Interviewer: The target is a bacterial copper chaperone: MASLTVLSGLIEERHPISTRSRQVMKKQWLMAMIIGLVLAQGAWAAGKHYEMRVDGLACPFCAYGIEKKFKAIEGVEAIDVDLDKGLVSVDTGDEVTFTDEQMKQLFGDSGFTYRSMKVTPR

The starting nanobody is: QVQLQESGGGSVQAGGSLTLSCAASGYTDSLDVEGWFRQAPGKENEGVAAIYTDTGKTTYADSVKGRFTISRDNAKDTVYLRMNSLKPEDTAIYYCASTSKNSESGVTPDYWGQGTQVTVSS

Co-folded model of the target and the binder:
């Protein structure tokens, strides 16, 4: 702003310490923003992982039928049926909530016996 | 539509082996799961084995695990059931069956073959 003309007695050439401090604060702000950005990226992988124990998974085509039933539920992202372990694993979005009563009905309608469910965040 | 044709049935002594084939024709790209059912005299229809056309995942009834193997030749649109260590109780009419990607239920196959007799004598 100020032209370097004439007012030399009242205005020193500014070598403000704030310029160096501003450079250090800029690096600190950039590192803080990068760290904050990296931490925030972890929050975008939200969802649920359901594991259900089921007895009577002996019908080869019934496993496929169970998969179709779950895939028809809005918010189901993945499903795996392990007949040998009697384990049905379902990945969902955060908005999906399965209840024991719902699962007992779903598996019971296909001739299976629902035993238990465990949910963990993913 | 899809047509299914079984072959390879016949008579064998207990402990013997037999391989069934199921050739599919028509709109076979619409098939999602293929497999085998059997019906013994005086008994209900029973699922034996199934294979997923996209992943090759296999499922088996408990009564045949470790003795029967299902496989698929994608180039020939043919499914095989290799039956080892056959028992008299394996005597049945064996039906090839398949479920299309558009099936509502998925539990009941959409297409059925005519059946092939397997007889296991002691």
């Amino acid at each position: 702003m100020a032209s370097l003309t004439v007012l030399s007695g009242l205005i020193e050439e500014r070598h403000p310490i704030s310029t160096r401090s501003r450079q250090v604060m800029k690096k600190q702000w950039l590192m803080a923003m990068i760290i904050g950005l990296v931490l925030a990226q972890g929050a975008w992988a939200a969802g649920k992982h359901y594991e259900m124990r089921v007895d009577g998974l002996a019908c080869p085509f019934c496993a496929y039928g169970i998969e179709k039933k779950f895939k028809a539920i809005e918010g189901v992202e993945a499903i795996d049926v392990d007949l040998d372990k009697g384990l049905v694993s379902v990945d969902t979005g955060d908005e999906v909530t399965f209840t024991d009563e719902q699962m007992k009905q779903l598996f019971g309608d296909s001739g299976f016996t629902y035993r238990s469910m465990k949910v963990t965040p993913r | 539509q899809v047509q299914l044709q079984e072959s390879g049935g016949g008579s064998v002594q207990a402990g013997g082996s037999l391989t069934l084939s199921c050739a599919a024709s028509g709109y076979t790209d619409s098939l999602d799961v293929e497999g085998w059912f059997r019906q013994a005299p005086g008994k209900e229809n029973e699922g034996v084995a199934a294979i997923y056309t996209d992943t090759g995942k296999t499922t088996y009834a408990d009564s045949v695990k470790g003795r029967f193997t299902i496989s698929r030749d994608n180039a020939k649109d043919t499914v095989y059931l290799r039956m080892n260590s056959l028992k008299p109780e394996d005597t049945a009419i064996y039906y090839c069956a398949s479920t299309s990607k558009n099936s509502e239920s998925g539990v009941t196959p959409d297409y059925w073959g005519q059946g092939t007799q397997v007889t296991v004598s002691s």

Designer: All structures and outcomes here are model-based predictions, untested by experiment.

Interviewer: Numbering sequentially along each chain, the first round makes the binder replacements Asp32→Tyr and Pro109→Ser. Is the predicted effect on affinity positive, negative, or null?

Designer: Strongly negative. In the starting binder, Asp32 in CDR1 rests against the target's Tyr64 and hydrogen-bonds to it, while Pro109 in CDR3 lies against the target's Phe61. The variant has no reliable binding pose, so its contacts cannot show which replacement does the harm. The starting design remains the incumbent, the best so far.

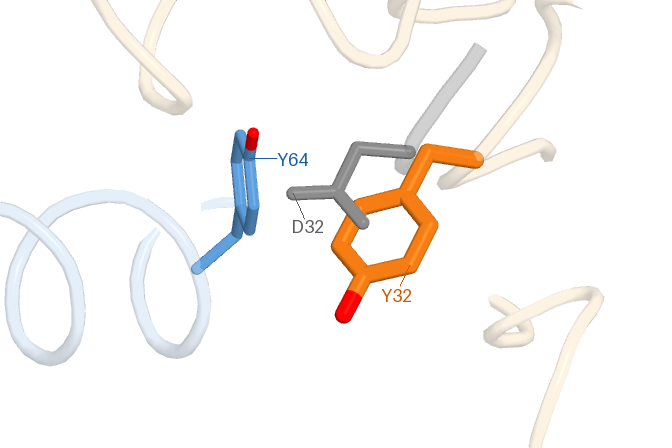
Asp32→Tyr beside target Tyr64, with the old side chain gray, the new one orange and target residues blue. Only one of the repeated predictions is pictured each time, with dashes for its possible hydrogen bonds; the description keeps to bonds found in a majority of the models.

Interviewer: Does binding get worse or better with Tyr52→Phe and Pro109→Ala?

Designer: Much worse, the model predicts. Tyr52 in CDR2 lies against the target's Tyr64 and Glu67, hydrogen-bonding to Glu67 and to the Tyr64 backbone. Phenylalanine keeps the ring but lacks the hydroxyl, and alanine removes proline's constraint on CDR3. Either could explain why no dependable pose emerges.

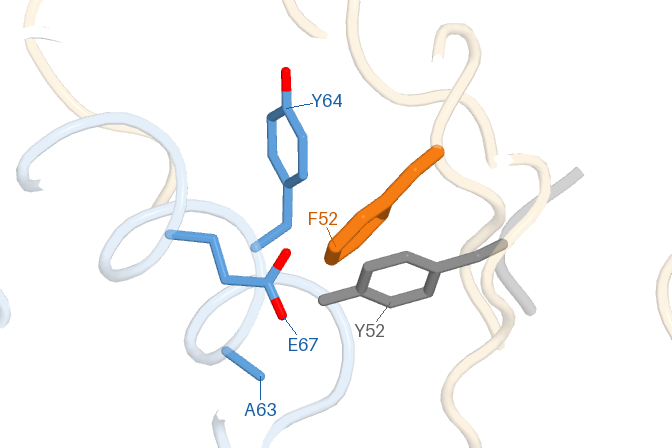
Tyr52→Phe with target Ala63, Tyr64 and Glu67.

Interviewer: Is Asp32→Asn with Gly35→Arg an upgrade or a downgrade?

Designer: A large predicted downgrade, with no convincing placement on the target. Gly35 in CDR1 only grazes the target's Phe61. A long, charged arginine may fit poorly beside that ring, though Asp32 loses its charge at the same time.

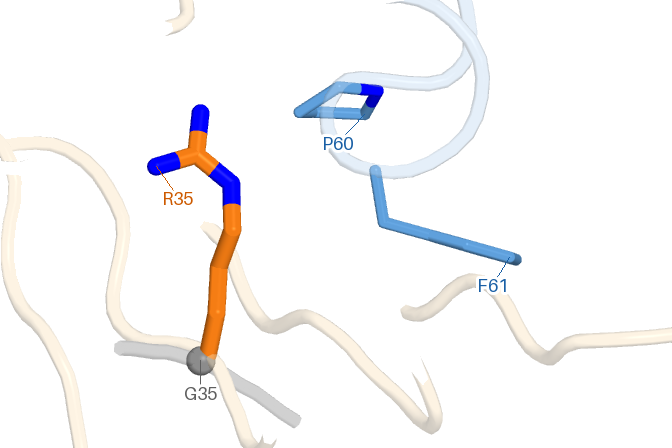
Gly35→Arg near target Pro60 and Phe61.

Interviewer: What is the effect on affinity of pairing Gly35→Arg with Thr59→Phe?

Designer: Strongly negative in the prediction. Thr59 in CDR2 touches the target's Pro60 and Leu83 and hydrogen-bonds to the Pro60 backbone, which a phenylalanine side chain cannot do. The pose is again uncertain. Arg35 is common to two poor variants, making it a suspect, but it never appears alone.

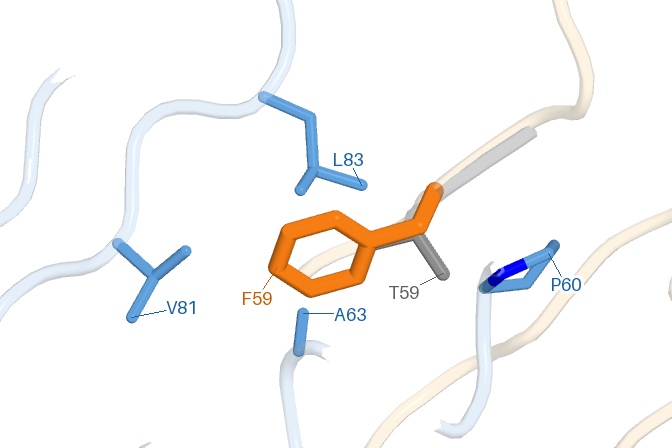
Thr59→Phe overlaid on the earlier design's pose, with target Pro60, Ala63, Val81 and Leu83.

Interviewer: Is binding worse or better with Val33→Trp and Ser103→Asp?

Designer: It is expected to be far worse. Val33 in CDR1 nestles against the target's Phe61 and Tyr64, and Ser103 in CDR3 makes a backbone hydrogen bond to the target's Lys68. Tryptophan may be too bulky for valine's place, but without a trustworthy pose that remains a guess.

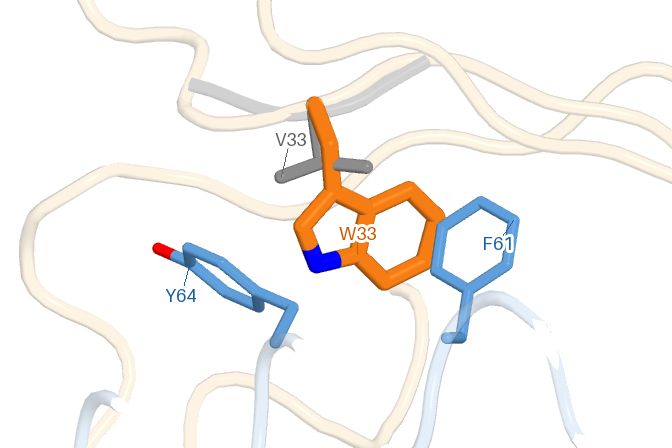
Val33→Trp overlaid on the earlier design's pose, with target Phe61 and Tyr64.

Interviewer: Are Lys57→Pro and Pro109→Ile an upgrade or a downgrade?

Designer: A downgrade, as modelled. Lys57 in CDR2 forms a salt bridge with the target's Glu67, which proline cannot supply. The other replacement alters the binder's contact with target Phe61. No clear pose emerges to separate them, and the starting design is still the incumbent.

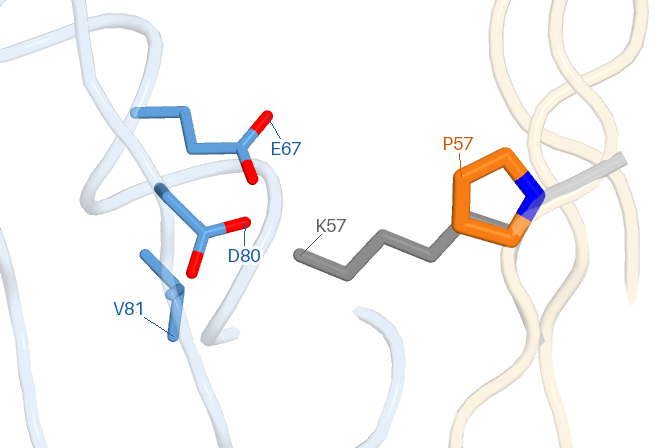
Lys57→Pro overlaid on the earlier design's pose, with target Glu67, Asp80 and Val81.

Interviewer: Is the effect of Asn102→Leu and Val107→Tyr positive, negative, or null?

Designer: Positive for predicted affinity. Both sit in CDR3. Where Val107 rests only on the target's Gly65, tyrosine also reaches its Cys62, Ile66, Ser110 and Phe112, and hydrogen-bonds to Ser110 and the Ile66 backbone. A large ring with a polar tip seems suited to this partly polar patch. Binder position 102 has no lasting target contact before or after, so tyrosine is the likelier contributor, though it is not isolated. Both replacements enter the incumbent.

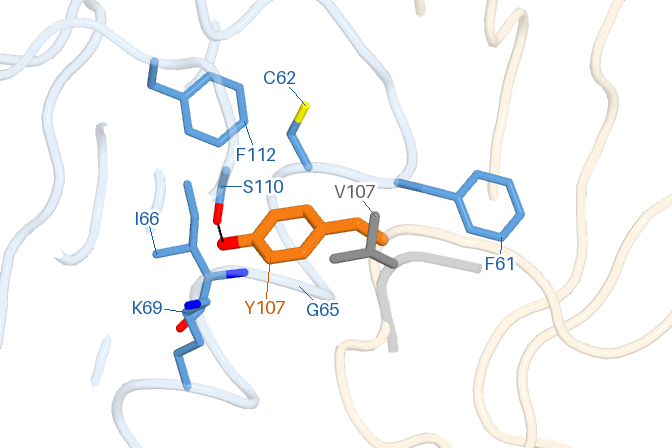
Val107→Tyr among target Phe61, Cys62, Gly65, Ile66, Lys69, Ser110 and Phe112.

Interviewer: Does binding get worse or better with Glu34→Arg and Tyr52→Phe?

Designer: Far worse, by prediction, and the variant has no settled pose. Glu34 in CDR1 only brushes the target's Phe61, but arginine reverses its charge. Phe52 again removes the hydroxyl available to the target's Tyr64 and Glu67. Both Phe52 variants fare badly, which suggests that hydrogen bonding matters there, although each carries a second replacement.

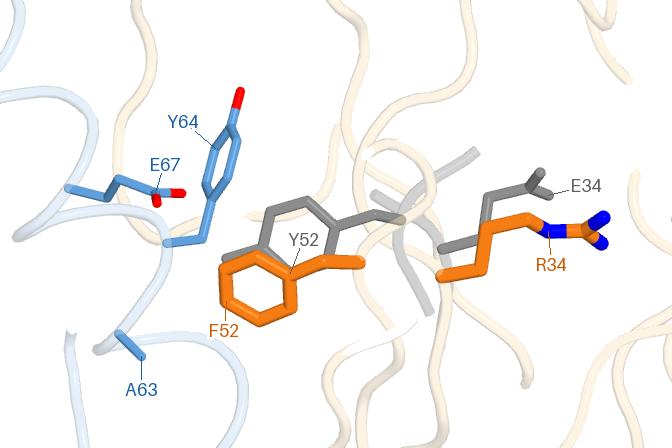
Tyr52→Phe and Glu34→Arg with target Ala63, Tyr64 and Glu67.

Interviewer: Is Thr59→Leu with Thr99→Ile an upgrade or a downgrade?

Designer: A predicted upgrade. Leu59 gives up the hydrogen bond to the target's Pro60 backbone, but still touches Pro60 and Leu83 and adds Ala63. Ile99 in CDR3 meets the target's Phe61 and Tyr64, as threonine does in the incumbent. Nonpolar side chains plausibly suit these largely hydrophobic surfaces better. Elsewhere, binder Gly106 gains a backbone-to-backbone hydrogen bond with target Gly65, while binder Pro109 loses its packing against Phe61. The pair shares the credit, and both are carried forward.

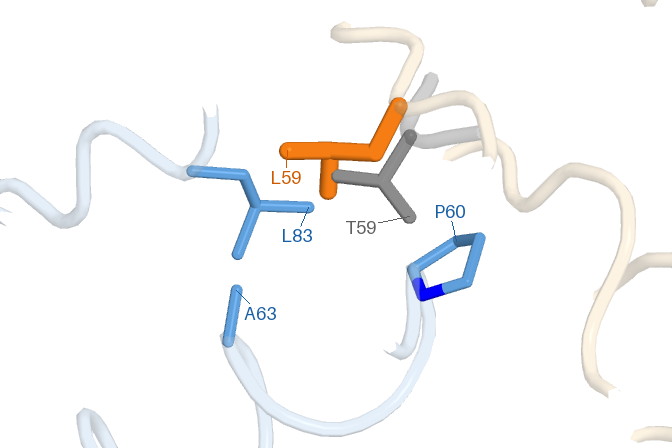
Thr59→Leu with target Pro60, Ala63 and Leu83.

Interviewer: What effect do Lys57→Leu and Tyr107→Val have on affinity?

Designer: A negative one, as computed. Leu57 trades the salt bridge with the target's Glu67 for contact with its Asp80. Val107 merely skims the target's Phe61, losing tyrosine's two hydrogen bonds and its broad packing, which by now includes target Lys69. Binder Tyr52 gains hydrogen bonds to the target backbone but loses the one to Glu67, and binder Ser103 and Gly106 lose theirs too. The interface appears to shift, and the incumbent stays.

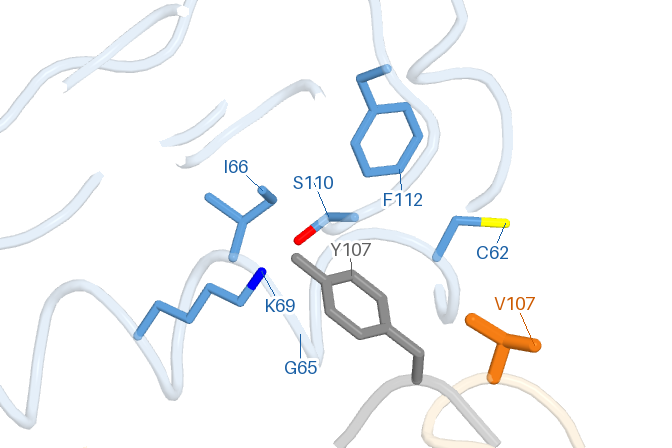
Tyr107→Val with target Cys62, Gly65, Ile66, Lys69, Ser110 and Phe112.

Interviewer: Is binding worse or better with Tyr52→Trp and Ser105→Asp?

Designer: Better, the model predicts. Trp52 loses the hydrogen bond to the target's Tyr64 backbone but keeps the one to Glu67, and it covers Ala63 as well as Tyr64 and Glu67. Unlike phenylalanine, tryptophan offers a hydrogen-bond donor on its ring. In CDR3, Ser105 lightly touches the target's Gly65 and Lys68, and Asp105 only Gly65, so no new salt bridge is evident. The binder's framework Phe37 also gains contact with target Cys59. The contacts point toward Trp52 without isolating it, and both replacements join the incumbent.

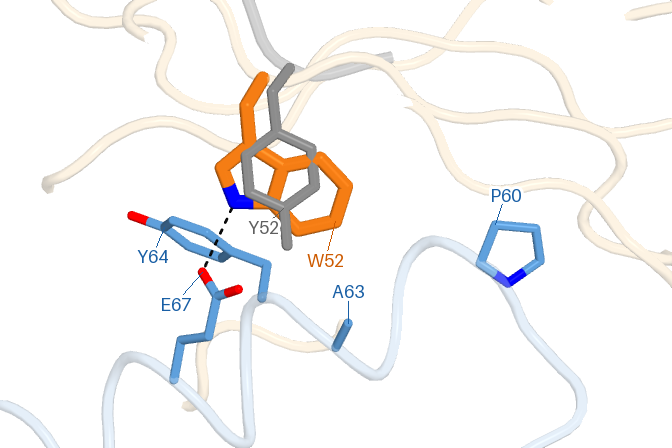
Tyr52→Trp with target Pro60, Ala63, Tyr64 and Glu67.

Interviewer: Are Glu34→Met and Ser100→Asp an upgrade or a downgrade?

Designer: Neither; predicted binding moves sideways. Before and after, binder position 34 only grazes the target's Phe61, and position 100 in CDR3 only grazes its Tyr64. Such marginal contacts may leave little to gain, and neither replacement is kept.

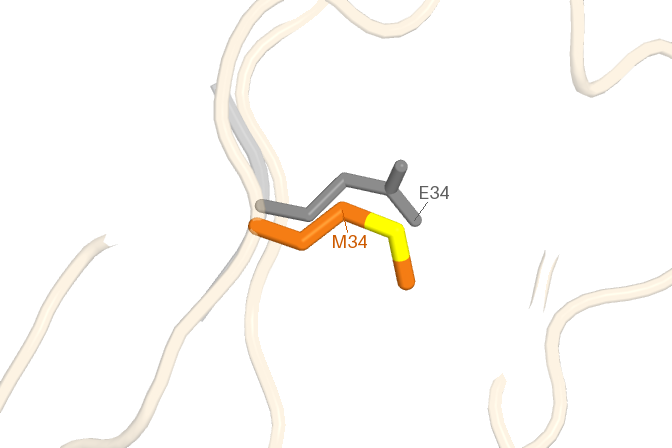
Glu34→Met, with no target residue close enough to be drawn.

Interviewer: Is the effect of Ala97→Phe and Asp105→Ser positive, negative, or null?

Designer: Strongly negative for modelled binding, with no credible pose. Ala97 in CDR3 has only a glancing contact with the target's Phe61, as Asp105 has with its Gly65. Earlier incumbents bind in the model with Ser105, so crowding by Phe97 is the more plausible cause, though that is an inference.

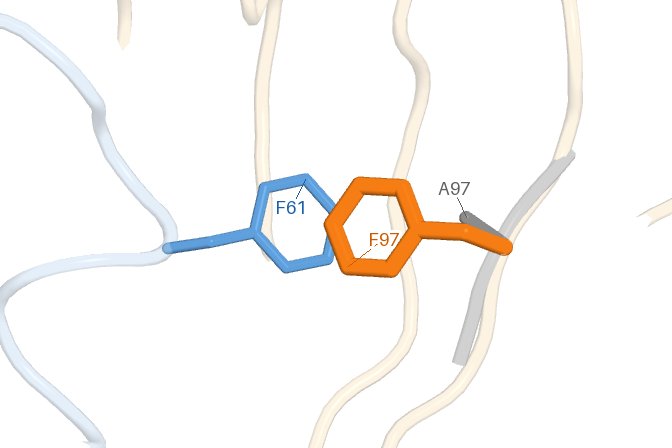
Ala97→Phe overlaid on the earlier design's pose, with target Phe61.

Interviewer: Does binding get worse or better with Trp52→Val and Lys101→Gln?

Designer: Much worse, as predicted. Val52 makes no persistent contact, giving up the packing on the target's Ala63, Tyr64 and Glu67 and the hydrogen bond to Glu67. Valine is probably too short. In CDR3, Gln101 loses the backbone hydrogen bond to the target's Lys68 and hardly touches it. Binder Phe37 also leaves target Cys59, and binder Tyr107 loses its bond to target Ile66. Binder Lys57 gains a hydrogen bond to the target's Val81 backbone, and binder Asp62 no longer sits near the target's like-charged Asp84, but these apparently do not compensate.

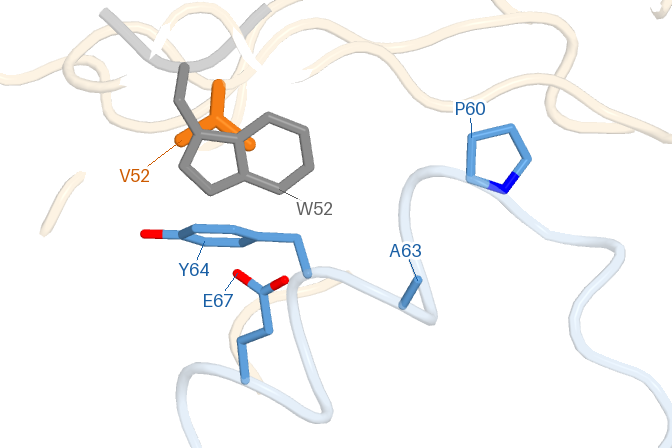
Trp52→Val with target Pro60, Ala63, Tyr64 and Glu67.

Interviewer: Is Asp32→Asn with Tyr107→Arg an upgrade or a downgrade?

Designer: A predicted downgrade. Asn32 preserves both the packing and the hydrogen bond with the target's Tyr64. Arg107, however, rests only on the target's Ser110 and makes neither of tyrosine's hydrogen bonds, suggesting that length cannot substitute for the ring. Binder Pro109 regains target Phe61, while binder Lys101 loses its bond to target Lys68. The incumbent stays.

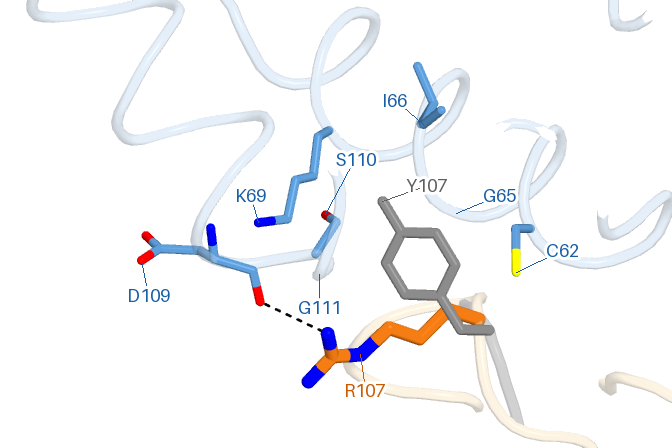
Tyr107→Arg with target Cys62, Gly65, Ile66, Lys69, Asp109, Ser110 and Gly111.

Interviewer: Which design is best overall?

Designer: The incumbent carrying Tyr52→Trp, Thr59→Leu, Thr99→Ile, Asn102→Leu, Ser105→Asp and Val107→Tyr. Its predicted binding is far better than the starting design's, with moderate confidence in the interface.

Its sequence is: QVQLQESGGGSVQAGGSLTLSCAASGYTDSLDVEGWFRQAPGKENEGVAAIWTDTGKTLYADSVKGRFTISRDNAKDTVYLRMNSLKPEDTAIYYCASISKLSEDGYTPDYWGQGTQVTVSS

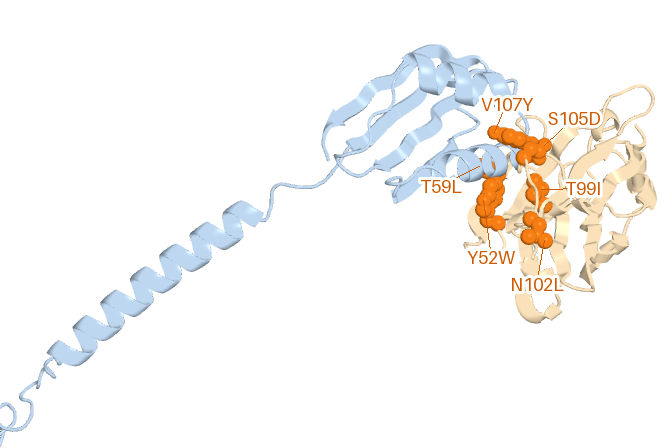
The whole final complex, with the target pale blue, the binder pale orange and side chains that differ from the start as orange spheres.

Interviewer: What does this target want from a binder?

Designer: The predictions favor covering the target's helix from Pro60 to Lys69 with nonpolar surface and aromatic rings that can also hydrogen-bond. On the binder, that means tyrosine at 107, reaching target Ile66 and Ser110, and tryptophan at 52, bonding to target Glu67. Binder Leu59 covers target Pro60 and Leu83, while binder Val33, Phe37, Ala50 and Ile99 surround target Phe61.

Around that core, the favored design keeps salt bridges from binder Lys57 and Lys65 to target Glu67 and Asp84, respectively, and a hydrogen bond from binder Asp32 to target Tyr64. The CDR3 backbone at 101, 103 and 106 holds target Lys68 and Gly65.

The predictions disfavor variants with valine or phenylalanine at binder position 52, valine or arginine at 107, or no lysine at 57. They also disfavor those with bulky residues at 33, 35 or 97, arginine at 34, or a replaced Pro109. Because every replacement comes paired with another, each of these single-position preferences remains an inference.